Nanobody recognition of a DUF167 protein

The target was a protein from Thermithiobacillus containing a DUF167 domain, a fold of unknown function.

Target sequence: MSQAAPAPYRWVAGDLILSVHVQPGAKRTQVAGLHAGAVKIRLQARPVEGAANAALIAFLAEQFGLPRKAVQILQGESSREKRLRLRTPAPERVAAVLQSWVLQA

Starting nanobody: QVQLQESGGGLVQPGGSLRLSCAASGDVDSIFLSGWYRQSPGKQRELVATISRDGIAFHVYSVKGRFTISRENAKNAWYLQMNSLKPEDTGVYYCHAILLRFSESWGQGTQVTVSS

Predicted structure:
Amino acid sequence: MSQAAPAPYRWVAGDLILSVHVQPGAKRTQVAGLHAGAVKIRLQARPVEGAANAALIAFLAEQFGLPRKAVQILQGESSREKRLRLRTPAPERVAAVLQSWVLQA
Amino acid sequence: QVQLQESGGGLVQPGGSLRLSCAASGDVDSIFLSGWYRQSPGKQRELVATISRDGIAFHVYSVKGRFTISRENAKNAWYLQMNSLKPEDTGVYYCHAILLRFSESWGQGTQVTVSS
């Protein structure tokens, strides 16, 4: 299979797959549009792997109304470019969150 | 850009049915999430239903069992089959899309009136 440019979000059997670009060290966590096709997220976290990953997981869980264990980093644990799986977020919550993110950008 | 156009609205008696259509044109491959919203007189626009490219549908509680969203990718269209219509379903119905390029598109709206 040829590689395609990443999409920022994709459905897989009821789960939401997100491609994100993380910028740690922000004063507050916020979505800031796209970076190379990934959701750009400025994180309120120290720019070290453990703190940034924990903050990202907490932010996405809160946004999508999920427990933290339902948010899993699939790829890029040591990279600013990450792919995450959000297990079974409520579709109405997904619509609301994505609409909000689009408006902020 | 993606352009959206609704059709199929009208006047119907309580208990009747209507089928709304949304035709999409332009960069239709960029559509991630398709949906229908409605706005009743004096109220804010509210979600009615969504459907993903993979066919995962959601309907808000107030229309579940009565309305069905569907899509037809070959025609770049999605639909809202509205059965058992009630006066409270009266409003302007808008098709809506969230795009992969982090933007959204809205249709112009189609009036649905449910009245004796």
């Amino acid at each position: 299979m040829s590689q395609a440019a990443p999409a920022p979000y994709r459905w897989v059997a009821g789960d939401l797959i997100l491609s994100v670009h993380v910028q740690p060290g922000a004063k507050r966590t916020q979505v800031a549009g796209l970076h190379a096709g990934a959701v750009k997220i400025r994180l309120q976290a120290r720019p070290v792997e453990g703190a940034a990953n924990a903050a990202l997981i907490a932010f996405l869980a809160e946004q999508f109304g999920l427990p933290r264990k339902a948010v899993q980093i699939l790829q890029g644990e040591s990279s600013r470019e990450k792919r995450l799986r959000l297990r079974t977020p409520a579709p109405e919550r997904v619509a609301a969150v994505l609409q909000s993110w689009v408006l902020q950008a | 850009q993606v352009q959206l156009q609704e059709s199929g609205g009208g006047l119907v008696q309580p208990g009747g049915s209507l089928r709304l259509s949304c035709a999409a044109s332009g960069d239709v491959d960029s559509i991630f999430l398709s949906g229908w919203y409605r706005q009743s007189p004096g109220k804010q626009r509210e979600l009615v239903a969504t459907i993903s490219r993979d066919g995962i549908a959601f309907h808000v509680y107030s229309v579940k069992g009565r309305f069905t969203i569907s899509r037809e990718n070959a025609k770049n269209a999605w639909y809202l089959q509205m059965n058992s219509l009630k006066p409270e379903d009266t409003g302007v119905y808008y098709c809506h899309a969230i795009l992969l390029r982090f933007s959204e598109s809205w249709g112009q709206g189609t009036q649905v009136t449910v009245s004796s």

The site on the target comprised a strand bearing Y9, R10 and W11, neighboring strand residues including L16, G33 and L34, and a helical face running from P91 to V102. Residues are numbered sequentially along each chain, not by an antibody scheme, and all mutations were in the binder. The complexes were modeled, and every binding outcome was a prediction drawn from them, not a measurement.

1. The first mutant combined S52N in CDR2 with F102L in CDR3. S52 had rested on target W11, and F102 on a broad patch including target Y9, G33, L34 and W101. With both applied, predicted binding was enhanced, and the pair was carried forward. N52 stayed on W11, while L102 covered less of the patch but made a backbone hydrogen bond to target Y9. Leucine may have let the main chain settle closer, although neither mutation was tested alone.

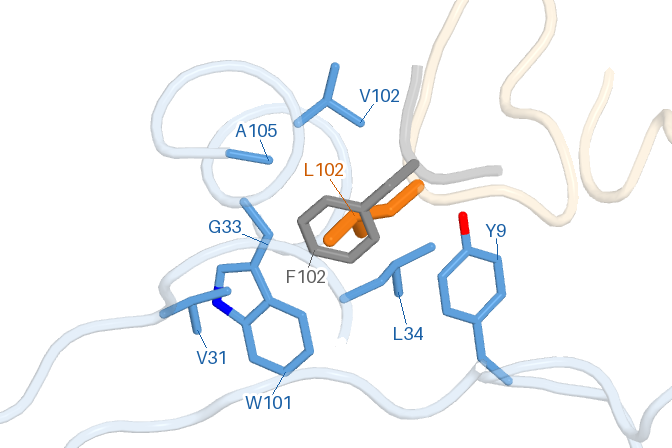
F102L beside target Y9, G33, L34 and W101, with the old side chain gray, the new one orange and target residues blue. Only one of the repeated predictions is pictured each time, with dashes for its possible hydrogen bonds; the description keeps to bonds found in a majority of the models.

2. L33T replaced a CDR1 leucine lying against target A95, and L102K the leucine on the patch around target L34. In silico, the pair lowered affinity sharply relative to the running best. The model found no reliable binding arrangement. Both mutations brought polar groups to nonpolar surfaces, so either could have been responsible.

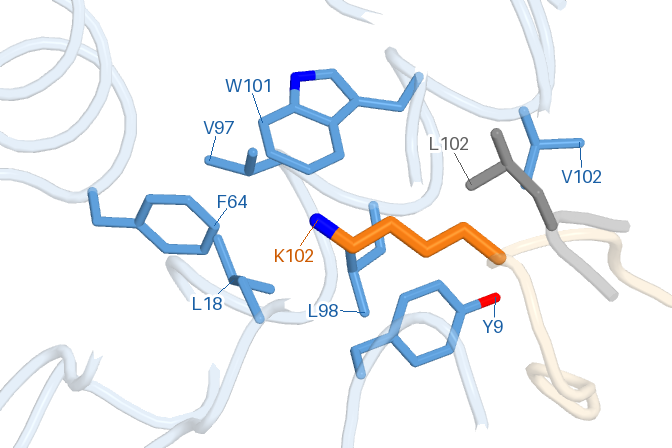
L102K, overlaid on the earlier pose, near target Y9, W101 and V102.

3. L100Q altered a CDR3 leucine that leaned on target Y9. The mutant was predicted to bind far worse. Its placement on the target was uncertain. An amide of similar size was probably a poor substitute for hydrocarbon against the tyrosine ring.

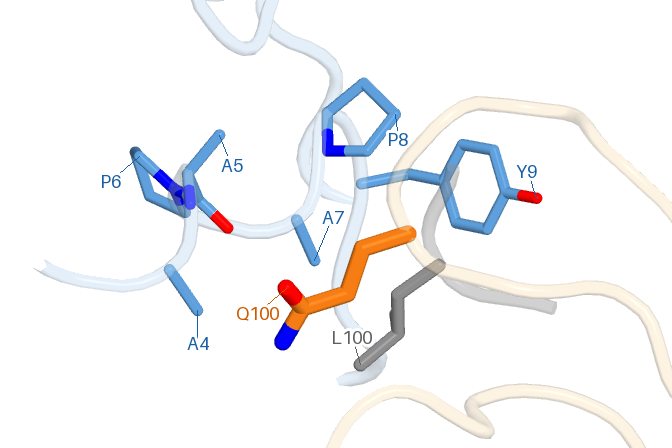
L100Q near target A7, P8 and Y9.

4. I98R changed a CDR3 isoleucine in contact with target L98. With this mutation, the modeled binder held the target much less avidly. It adopted a different pose, with R98 hydrogen-bonded to target T88, including its backbone. The original nonpolar seat apparently could not accommodate a long, charged side chain.

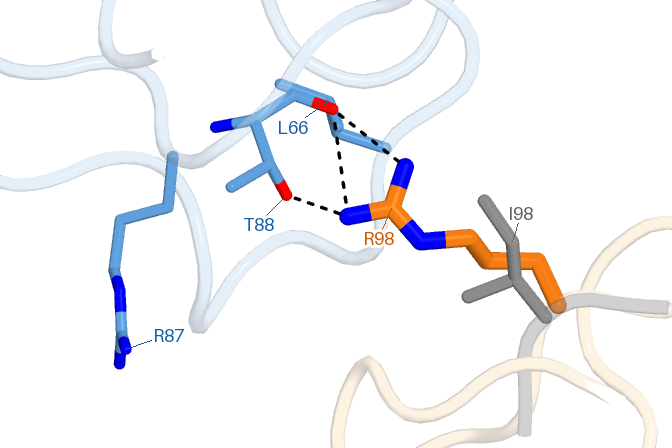
I98R near target L66, R87 and T88, with the old binder overlaid on the new pose.

5. L100E and L102I replaced the leucines that met target Y9 and, for L102, also G33, L34 and W101. With these applied, predicted binding was greatly reduced. E100 only grazed target residues 7 to 9. I102 kept nonpolar contacts, including target L34 and W101, but lost the backbone hydrogen bond to Y9. Both mutations thus seemed to loosen the hold on that tyrosine.

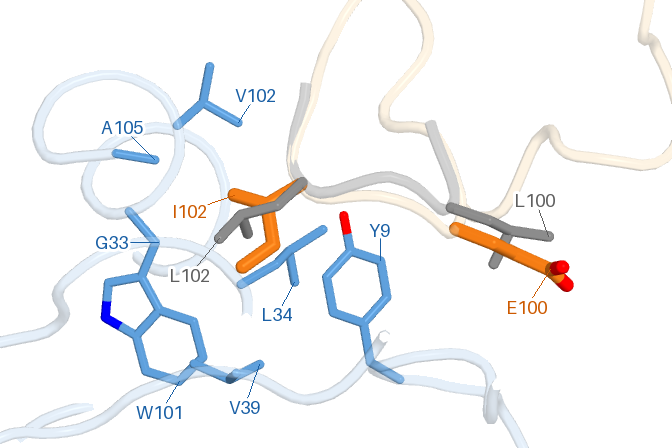
L100E and L102I near target Y9, L34 and W101.

6. F58Y added a hydroxyl to a CDR2 ring lying on target P91 and E92, while L100E removed the leucine beside target Y9. In silico, affinity fell steeply. No dependable complex emerged. A carboxylate at position 100 was the likelier cause, given the earlier polar substitutions there, but the effect of F58Y remained unresolved.

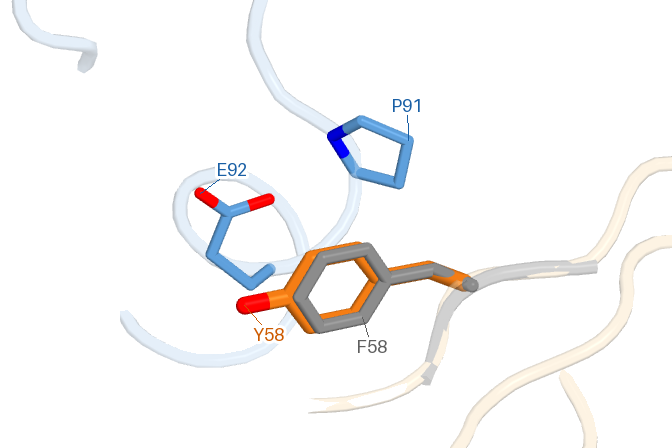
F58Y, overlaid on the earlier pose, beside target P91 and E92.

7. F58I exchanged that same ring on target P91 and E92 for a branched aliphatic group. The binder was expected to bind worse. I58 still reached both residues, but the binder's framework L47 lost contact with E92. A flat ring may have covered this end of the helix better and helped to seat its neighbor.

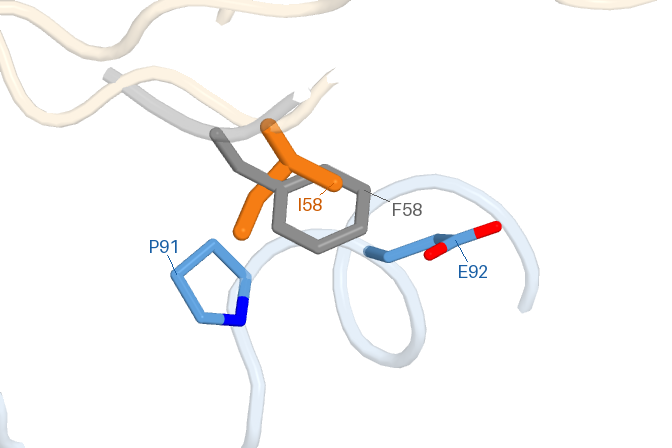
F58I beside target P91 and E92.

8. R101K and E104S both lay in CDR3. R101 had only brushed target Y9 and L34, whereas E104 had hydrogen-bonded to target Q99 and touched target V102. The mutant was predicted to bind more avidly and became the running best. K101 remained peripheral and S104 kept the bond to Q99, although binder Y37 lost its own bond to that residue. A small neutral partner may have suited Q99, but the contacts neither explained the gain nor apportioned it.

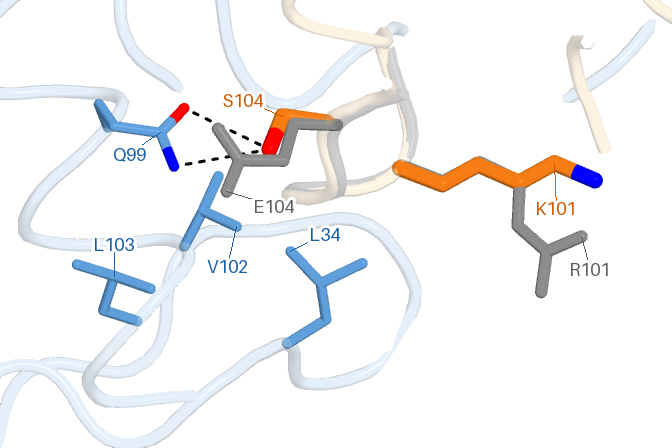
R101K and E104S near target L34, Q99 and V102.

9. L100I reshaped the side chain on target Y9, and L102E placed an acid where leucine had met target G33, L34 and W101. With both applied, computed binding was much reduced. The binder had no well-defined position. The cost of burying a carboxylate was a plausible cause, leaving the tolerance for isoleucine at position 100 unknown.

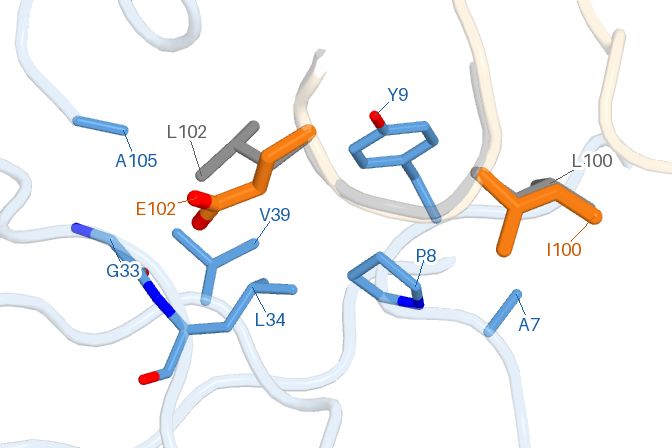
L100I and L102E, overlaid on the earlier pose, near target Y9, G33 and L34.

10. F32W enlarged a CDR1 ring nestled among target Y9, R10, W11, L16 and L98. In silico, this lowered affinity. W32 kept those contacts and added a hydrogen bond to the Y9 backbone, but binder I98 lost target A95 and binder L100 lost Y9. The larger indole may have displaced CDR3, costing more than the new bond returned.

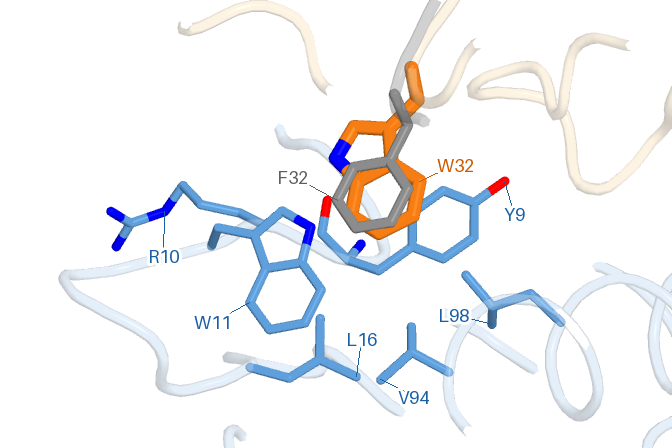
F32W among target Y9, R10, W11, L16 and L98.

11. L102I was made alone, at the leucine that touched target Y9, G33, L34 and W101 and bonded to Y9 through its backbone. The mutant was predicted to bind far worse. As in mutant 5, isoleucine retained L34 and W101 but lost Y9 and G33. Hydrophobicity was evidently insufficient: branching at the beta carbon, absent in both leucine and phenylalanine, probably hindered the approach to Y9.

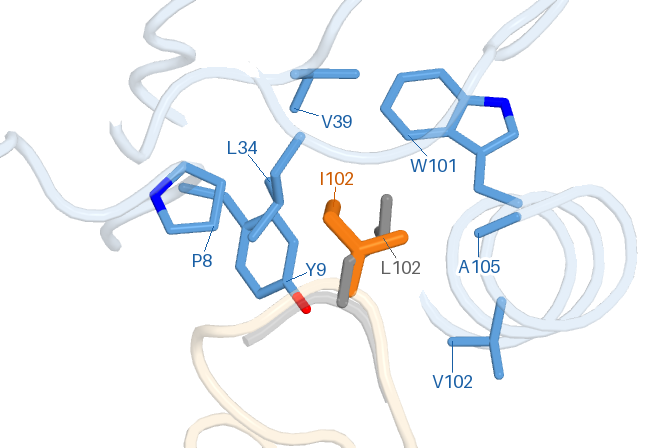
L102I near target Y9, L34, W101 and V102.

12. I98H replaced the isoleucine then lying against target Y9, A95 and L98. With this mutation, the binder was expected to bind much less avidly. The model could not place it with confidence. Like arginine, the polar imidazole seemed ill matched to this nonpolar seat.

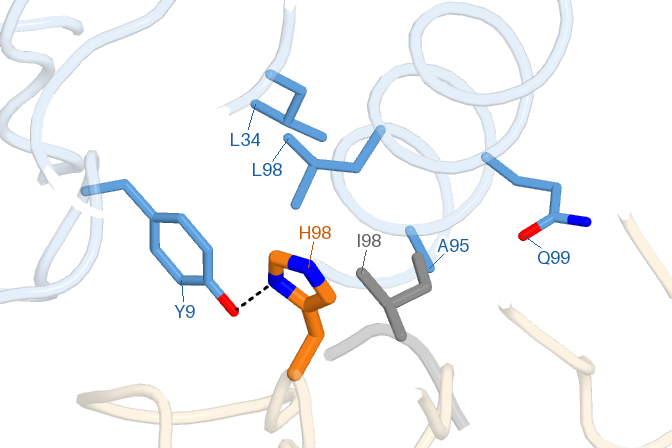
I98H near target Y9, A95 and L98.

13. L33I moved the branch point of the side chain facing target A95. With it applied, predicted binding was enhanced, and the mutation was retained. I33 still touched A95, and the only contact change was that binder L102 lost target A105. Isoleucine may have fitted the helix more snugly, though the contacts did not show why.

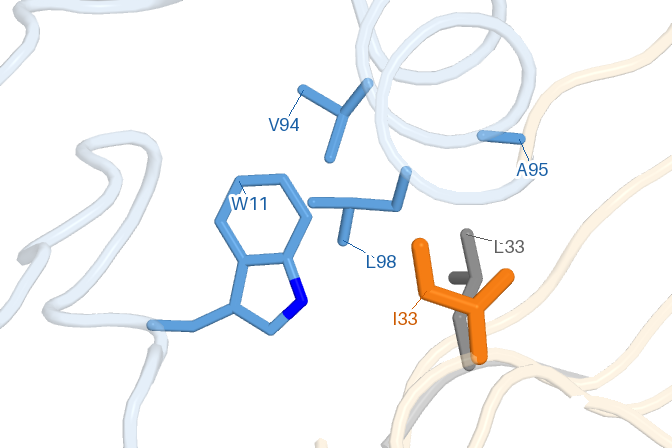
L33I near target V94, A95 and L98.

14. R53D reversed the charge of a CDR2 residue that had no consistent contact with the target. In silico, it raised affinity, giving a new running best. D53 only skimmed target W11, but the adjacent binder D54 now rested on that ring. The benefit was probably indirect, through a shift of the loop.

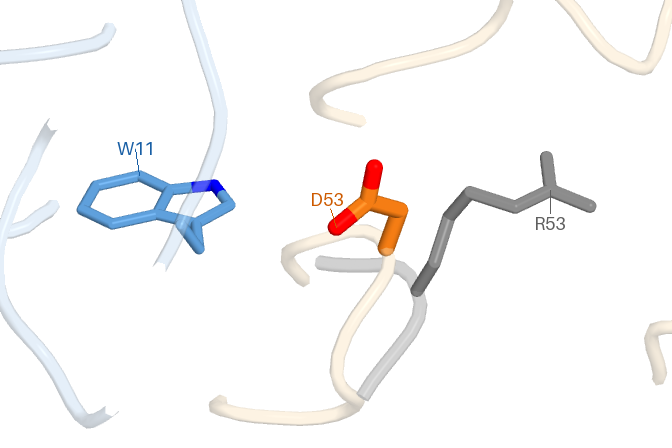
R53D near target W11.

15. F32G removed the ring held among target Y9, R10, W11, L16 and L98. The mutant was predicted to bind about equally well and was not adopted. G32 made a backbone hydrogen bond to target W11, and binder D54 and I98 gained hydrogen bonds to target G14 and Y9, respectively. Binder L102 lost its bond to Y9 and its contact with G33. New backbone interactions apparently offset the missing ring.

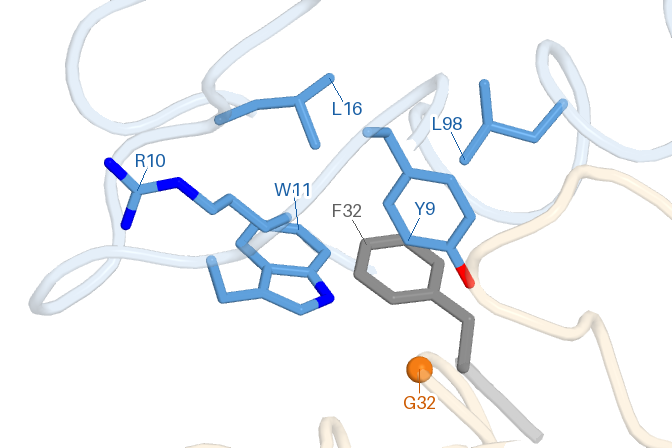
F32G near target Y9, R10, W11 and L16.

16. F32L put an aliphatic side chain in place of the same ring, between target Y9, W11 and L16. The modeled binder held the target far less avidly. No convincing pose was obtained. Since glycine had been tolerated, lost bulk alone could not account for this. Leucine perhaps neither filled the space as phenylalanine did nor allowed the close backbone approach open to glycine.

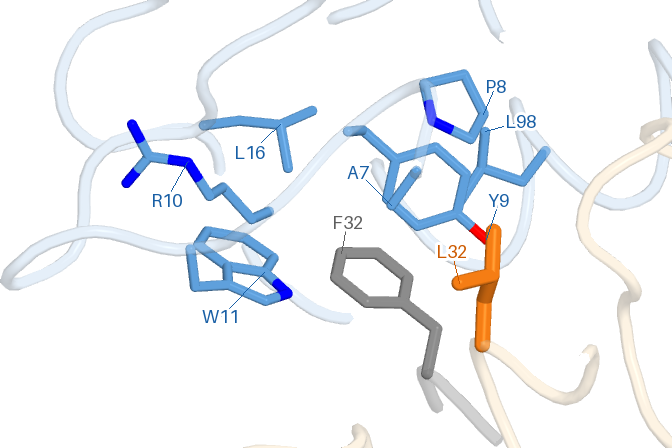
F32L near target Y9, W11, L16 and L98.

17. L102D introduced a short acid where leucine had touched target Y9, G33, L34 and W101. With it applied, computed binding was severely reduced. The geometry of the complex became uncertain. Here charge at position 102 was tested alone, supporting the inference from mutants 2 and 9 that this patch disfavored it.

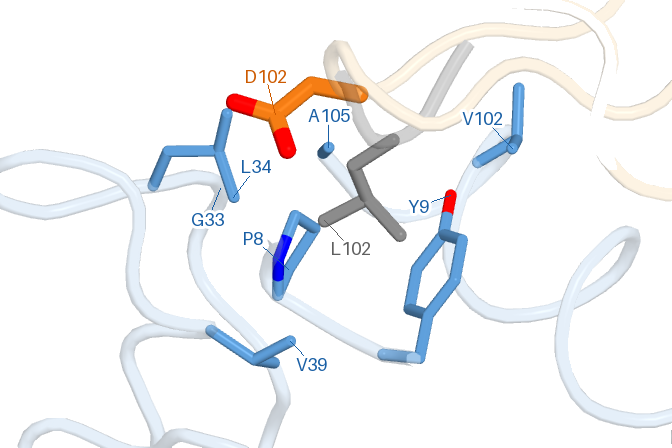
L102D, overlaid on the earlier pose, near target Y9, G33 and L34.

18. D53W enlarged a residue at the fringe of target W11, and I98L rearranged the side chain on target A95 and L98. In silico, the pair lowered affinity greatly. The model settled on no trustworthy pose. Tryptophan may have crowded CDR2, or position 98 may have required the particular shape of isoleucine; the two effects were not separated.

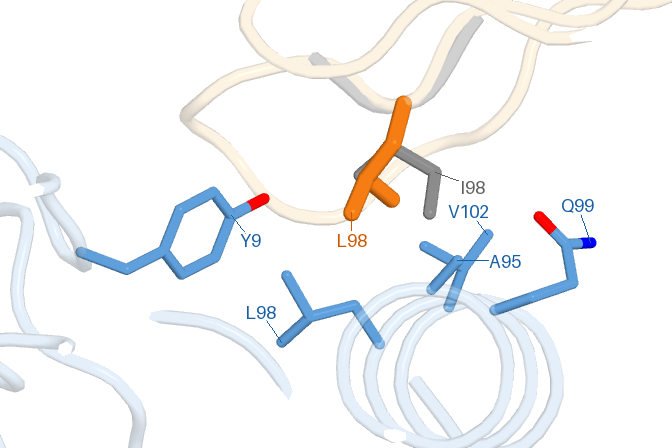
I98L, overlaid on the earlier pose, near target A95, L98 and Q99.

19. H96Y replaced a CDR3 histidine that hydrogen-bonded to target Q99. The mutant was predicted to bind worse. Y96 preserved the bond, but binder S104 lost a contact with target V102 that it had by then acquired. The longer ring may have pushed this part of CDR3 away from the helix.

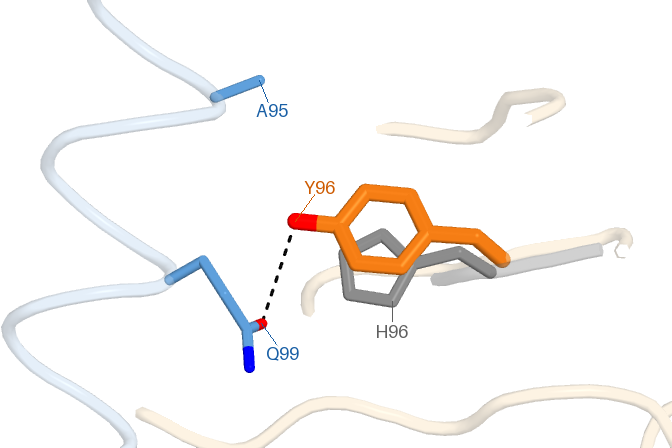
H96Y near target A95 and Q99.

The best design overall was mutant 14, carrying L33I, S52N, R53D, R101K, F102L and E104S. Its modeled interface was well defined, and it was predicted to bind far better than the starting nanobody.

Final nanobody: QVQLQESGGGLVQPGGSLRLSCAASGDVDSIFISGWYRQSPGKQRELVATINDDGIAFHVYSVKGRFTISRENAKNAWYLQMNSLKPEDTGVYYCHAILLKLSSSWGQGTQVTVSS

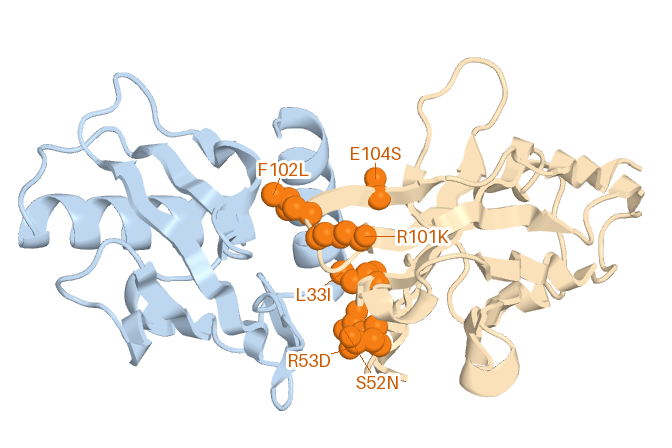
The final complex, with the target pale blue, the binder pale orange and side chains differing from the start as orange spheres.

The predictions favored a closely fitted, largely nonpolar interface centered on target Y9. Binder L99 and L102 bonded to that residue through their backbones, L100 lay against it, and the L102 side chain also covered target G33, L34 and W101. Along the target helix, the preferred binder residues were isoleucine at 33 and 98 against A95, with the latter reaching L98, phenylalanine at 58 near E92, and the compact polar H96 and S104 as partners for Q99. Beside target W11, phenylalanine suited binder position 32, although glycine offered a comparable alternative, and the favored CDR2 carried N52, D53 and D54.

The predictions argued against polar or charged side chains at binder positions 98 and 100, charge or beta branching at 102, leucine or tryptophan at 32, isoleucine at 58 and tyrosine at 96. Shape mattered as well as hydrophobicity, and an added hydrogen bond did not ensure a predicted gain when neighboring contacts were lost.